The target was the phage gp6-like head-tail connector protein from Bacillaceae, possibly a single domain of it: MDVQTIKIMLGITTDRHDAYLEEVIPLFIDFAKDYCNNRFLVDGEEKLPAGVKLFVAKAIEFNMSPSNLSARSMGDVSYSYETELPESVMRHLKPYRRLRVV

The starting antibody Fv, with its heavy (H:) and light (L:) chains each numbered sequentially, was: VH: QVQLVQSGGGVVQPRRSLRLSCAASGFTFRLFSMHWVRQAPGKGLEWVAVISAYTGKTYYADSVKGRFTVSRDNSKNTLYLQMNSLRAEDTSVYYCARAGIIVNENQEVVLWFDTWGQGTLVTVSS VL: QPVLTQPPSASGSPGQRVTISCSGSSSNIGSNGVNWYQQLPGTAPKLLIYSNNQRPSGVPDRFSGSKSGTSASLAISGLQSEDEAVYYCAAGDYRKLHHVVFGGGTKLTVL

All structures and judgments of binding here came from computation and interface scoring, not from experiment.

## Mutant 1: H:F32D and L:S57K

H:F32, in CDR-H1, had no stable target contact, while L:S57, in CDR-L2, shared a backbone hydrogen bond with target G75. Mutating both was inferior to the starting design by the score. H:D32 only grazed target Y79, L:K57 held no contact, and the binder shifted. The lost hydrogen bond may have mattered, but neither mutation was tested alone.

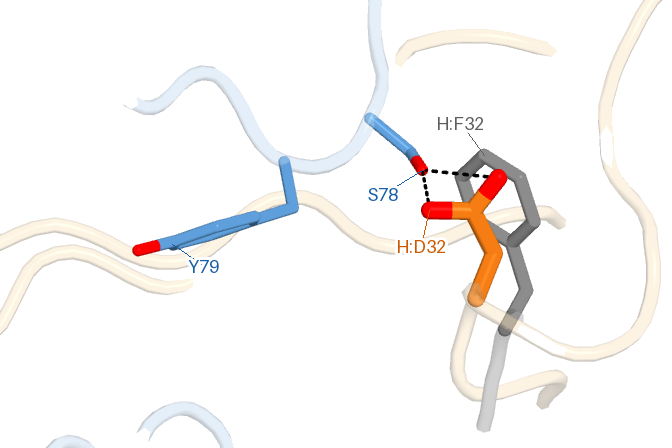
H:F32D near target S78 and Y79, with the old side chain gray, the new one orange and target residues blue. Dashes in these pictures mark polar contacts in a single prediction; a bond that most other predictions lack is treated as absent in the text.

## Mutant 2: H:S33F

H:S33, in CDR-H1, hydrogen-bonded to target E23. By the score, phenylalanine here was inferior. The ring lay against E23 but could not donate a hydrogen bond, probably leaving the carboxylate less well satisfied. A new salt bridge from H:R30 to target D34 did not compensate.

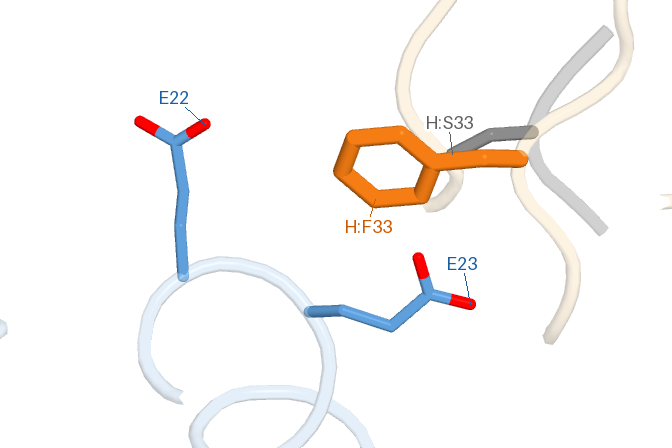
H:S33F beside target E22 and E23.

## Mutant 3: H:I102L and L:P56A

H:I102, in CDR-H3, rested against target Y79, and L:P56, in CDR-L2, against target V77. The mutant scored about level with the running best, still the starting design. In a shifted pose, H:L102 merely brushed target Y20 and L:A56 had no lasting partner, suggesting that both original contacts were dispensable.

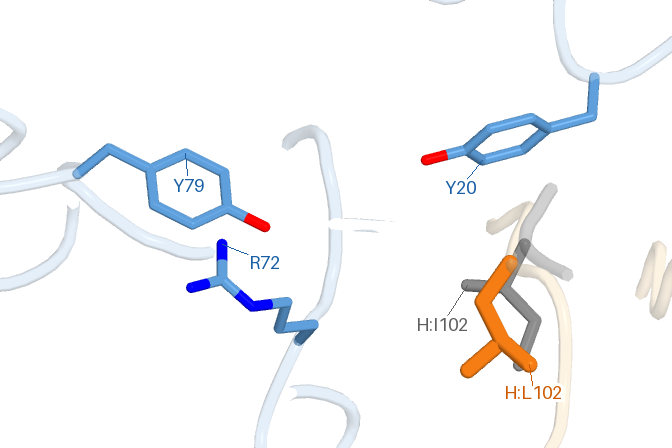
H:I102L with target Y20, R72 and Y79.

## Mutant 4: H:A53G and L:Y94F

H:A53, in CDR-H2, lightly touched target E23, and L:Y94, in CDR-L3, packed against target R16. The pair proved inferior by the score. H:G53 lost its slight contact, while L:F94 stayed against R16. Such small differences did not explain the result, although glycine might have loosened its loop.

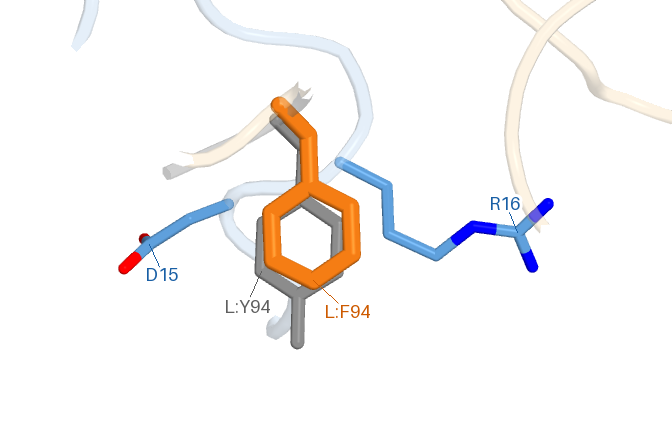
L:Y94F beside target D15 and R16.

## Mutant 5: H:I102V

This mutation removed one carbon from H:I102, the side chain lying against target Y79. The score was essentially unchanged. H:V102 only skimmed target Y20 and Y79, and L:Y50 gained packing with target M74. As with leucine, giving up close contact with Y79 appeared to cost little.

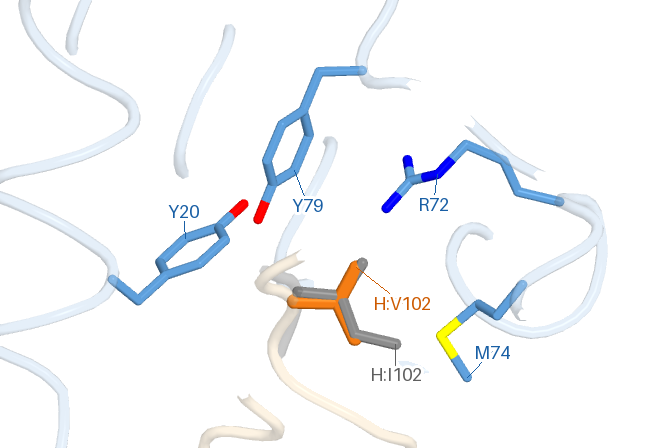
H:I102V among target Y20, R72, M74 and Y79.

## Mutant 6: H:I101L and H:D114E

Both positions lay in CDR-H3, where H:I101 packed against target A19, Y20 and E23, and H:D114 against target V77. The score did not separate this mutant from the running best. The pose moved, H:L101 kept Y20 and E23 while exchanging A19 for target M74, and H:E114 had no stable contact. Leucine, as large and nonpolar as isoleucine, plausibly did much the same job.

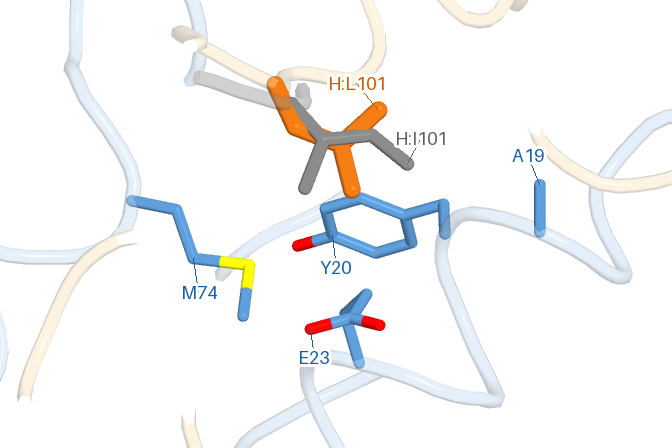
H:I101L with target A19, Y20, E23 and M74.

## Mutant 7: H:G100R and H:I102G

In CDR-H3, H:G100 had no regular partner on the target, and H:I102 leaned on target Y79. This mutant was superior by the score and became the running best, so both mutations were carried forward.

H:R100 formed a salt bridge with target D76, while H:G102 lay in faint contact with target Y20 and M74 to D76. The binder settled into a new pose, with a backbone hydrogen bond between H:I101 and target V77, and with H:V110 and H:W112 against M74. Arginine offered the acidic residue a complementary charge, and glycine may have made room for the loop carrying it. Their separate contributions remained unknown.

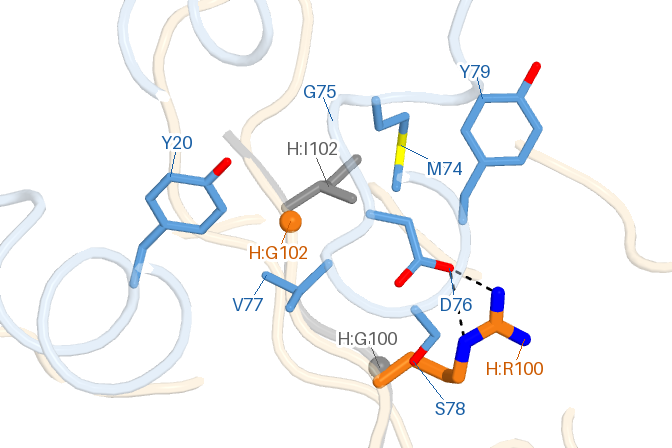
H:G100R and H:I102G with target Y20 and the stretch from M74 to Y79.

## Mutant 8: H:R30K and H:I101F

H:R30, in CDR-H1, made a salt bridge with target D30. H:I101 now packed against target A19, Y20, E23 and V77, besides its backbone bond to V77. The double mutant was inferior to the running best by the score. H:K30 kept the charge but lost the bridge, perhaps because lysine is shorter and offers fewer hydrogen-bonding directions. H:F101 retained A19, Y20 and E23 but let go of V77. Either loss could have been responsible.

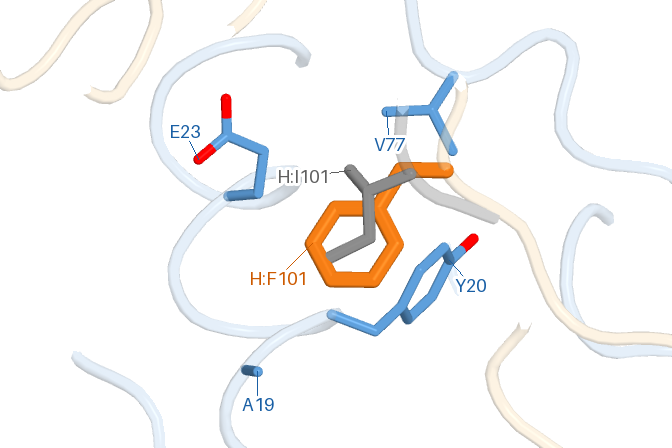
H:I101F with target A19, Y20, E23 and V77.

## Mutant 9: H:A99K

H:A99, at the base of CDR-H3, had no steady contact with the target. Lysine there left the score about where it had been. H:K99 formed a salt bridge with target E23, but the H:R100 bridge to target D76 and the H:I101 backbone bond to target V77 disappeared. The gain and the losses seemed to cancel.

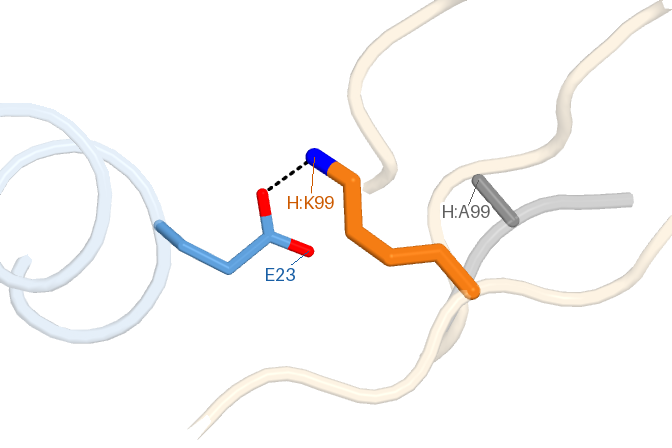
H:A99K beside target E23.

## Mutant 10: H:Y59F and L:S31D

H:Y59, in CDR-H2, hydrogen-bonded to target E22, while L:S31, in CDR-L1, by now scarcely reached target R16. The score marked the combination as inferior. L:D31 packed against R16 and formed a salt bridge with it, but H:F59, lacking the hydroxyl, only grazed E22. The lost hydrogen bond may have outweighed the new ion pair, though the two effects were not separated.

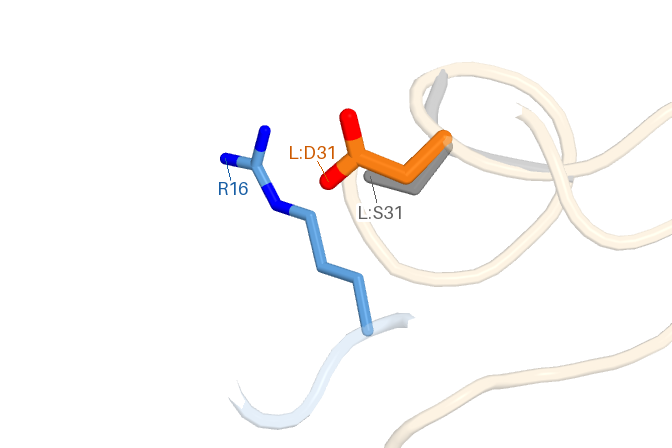
L:S31D beside target R16.

## Mutant 11: H:Y59L and H:G102K

These mutations replaced H:Y59, the hydrogen-bond partner of target E22, and H:G102, which sat lightly against target Y20 and M74 to D76. The mutant was far inferior by the score. No reliable pose was predicted, so its contacts could not be read. Leucine, like phenylalanine, lacked the hydroxyl, and a long, charged lysine might have crowded the space beside the target loop, but both explanations were conjecture.

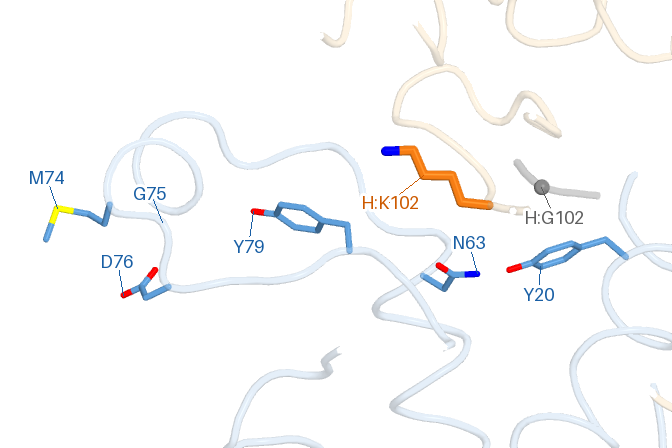
H:G102K, in an uncertain pose, with target Y20, M74, G75 and D76.

## Mutant 12: H:S52L

H:S52, in CDR-H2, made only glancing contact with target E23. Leucine was superior by the score, and this mutant became the running best. H:L52 packed against target E22 and E23, and L:H98 gained a hydrogen bond to E23, although H:V110 and H:W112 left target M74 and H:L31 left target Y81.

Glutamate has nonpolar carbons beneath its charged tip, and leucine probably covered these while leaving the carboxylates available to polar partners. Unlike H:S33F, this mutation added bulk without sacrificing a hydrogen bond to the target.

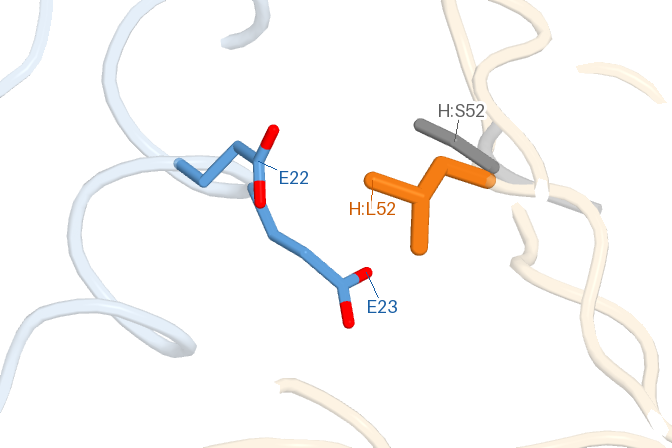
H:S52L beside target E22 and E23.

## Mutant 13: H:Q107M

H:Q107, in CDR-H3, hydrogen-bonded through its backbone to target H17 and through its side chain to the backbone of target M64. With methionine, the score was comparable to that of the running best. H:M107 kept the H17 bond and packed against target P66, while the M64 bond and the L:H98 bond to target E23 were lost. Nonpolar contact with proline apparently made a fair substitute.

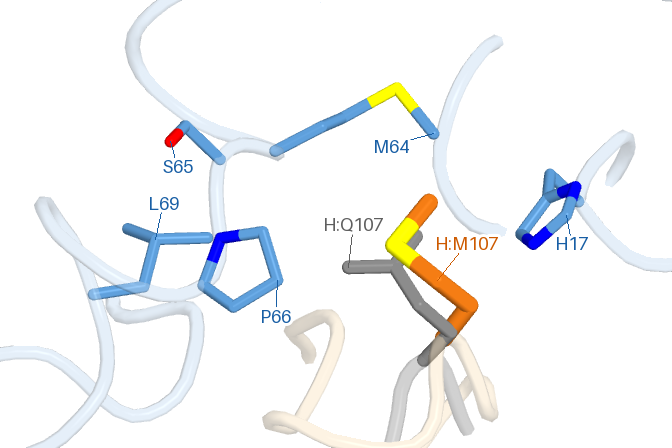
H:Q107M with target H17, M64 and P66.

## Mutant 14: H:F32Y and H:Y54R

H:F32 now rested on target G75, and H:Y54, in CDR-H2, lay across target P26, L27 and D30. By the score, mutating both made no real difference. H:Y32 moved to target S78. H:R54 still packed against P26 and L27, presumably through its long carbon chain, and formed a salt bridge with D30. The L:H98 bond to target E23 was again lost, which may have offset the gain.

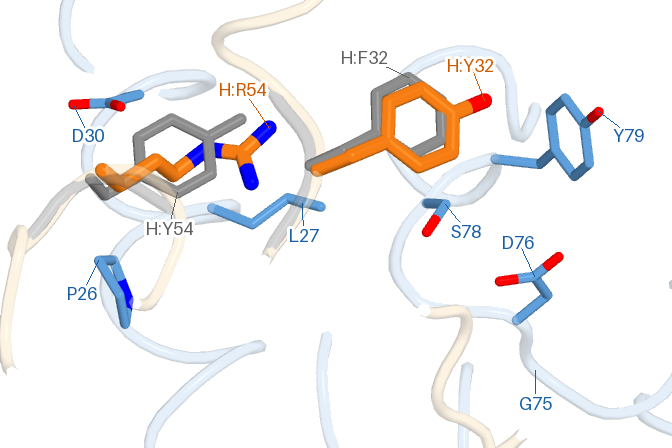
H:F32Y and H:Y54R with target P26, L27, D30, G75 and S78.

## Mutant 15: H:V103T

H:V103, in CDR-H3, packed against target H17, Y20 and L69. Threonine was on a par with it by the score. H:T103 retained only Y20, while L:Y50 picked up target M74. The similar branched shape may have preserved enough packing for a hydroxyl to be tolerated.

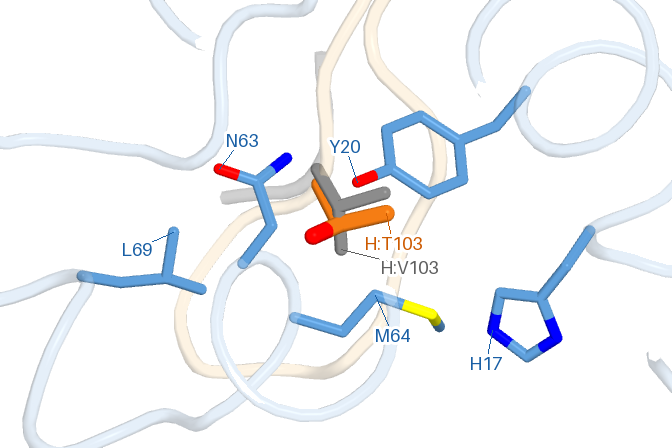
H:V103T with target H17, Y20 and L69.

## Mutant 16: H:F32H

This mutation altered only H:F32, whose ring lay on target G75. The result was neither superior nor inferior by the score. H:H32 packed against target S78, as tyrosine had, suggesting that several aromatic rings could serve here.

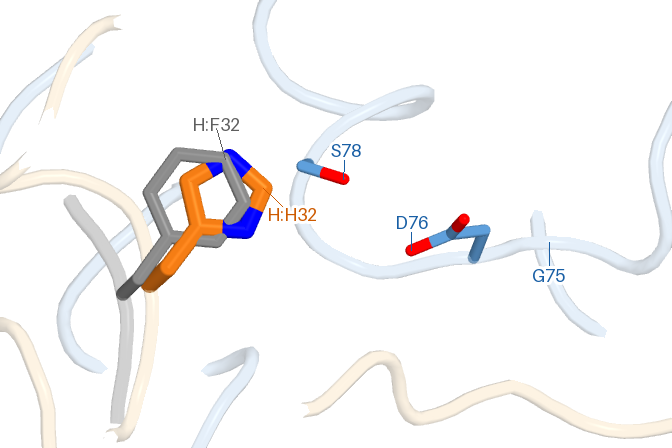
H:F32H near target G75, D76 and S78.

## The best design and what the predictions favored

Mutant 12, carrying H:S52L, H:G100R and H:I102G, was the best overall. It had a confidently predicted interface and was far superior to the starting design by the score.

Its sequence was: VH: QVQLVQSGGGVVQPRRSLRLSCAASGFTFRLFSMHWVRQAPGKGLEWVAVILAYTGKTYYADSVKGRFTVSRDNSKNTLYLQMNSLRAEDTSVYYCARARIGVNENQEVVLWFDTWGQGTLVTVSS VL: QPVLTQPPSASGSPGQRVTISCSGSSSNIGSNGVNWYQQLPGTAPKLLIYSNNQRPSGVPDRFSGSKSGTSASLAISGLQSEDEAVYYCAAGDYRKLHHVVFGGGTKLTVL

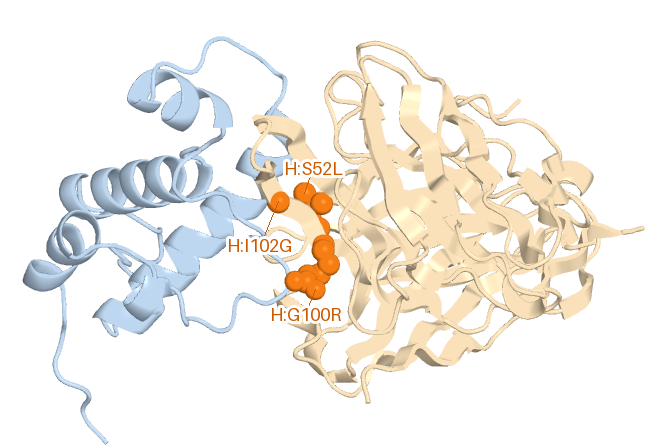
The final complex, with the target pale blue, the binder pale orange and side chains that differ from the start as orange spheres.

The predictions favored a binder that met the target's acidic residues with both polar partners and close packing. Target E22 and E23 were central, receiving hydrogen bonds from H:S33, H:Y59 and L:H98, a salt bridge from H:K57, and nonpolar cover from H:L52, the only mutation to improve the score by itself. Arginines at H:30 and H:100 paired with target D30 and D76, the latter arriving together with glycine at H:102.

Medium-sized aliphatic side chains at H:101, H:103 and H:109 suited the surface around target H17, A19 and Y20, while L:Y94 and L:L97 packed against target D15, R16, D18 and A19. There was latitude for other rings at H:32, arginine at H:54, leucine at H:101, threonine at H:103 and methionine at H:107.

The predictions argued against replacing the hydrogen-bond donor at H:33 with a bulky ring. Less certainly, since the evidence came from double mutants, they disfavored removing the H:Y59 hydroxyl, lysine at H:30 or H:102, aspartate at H:32 and phenylalanine at H:101. An added salt bridge brought no assurance of stronger predicted binding when established hydrogen bonds were lost along the way.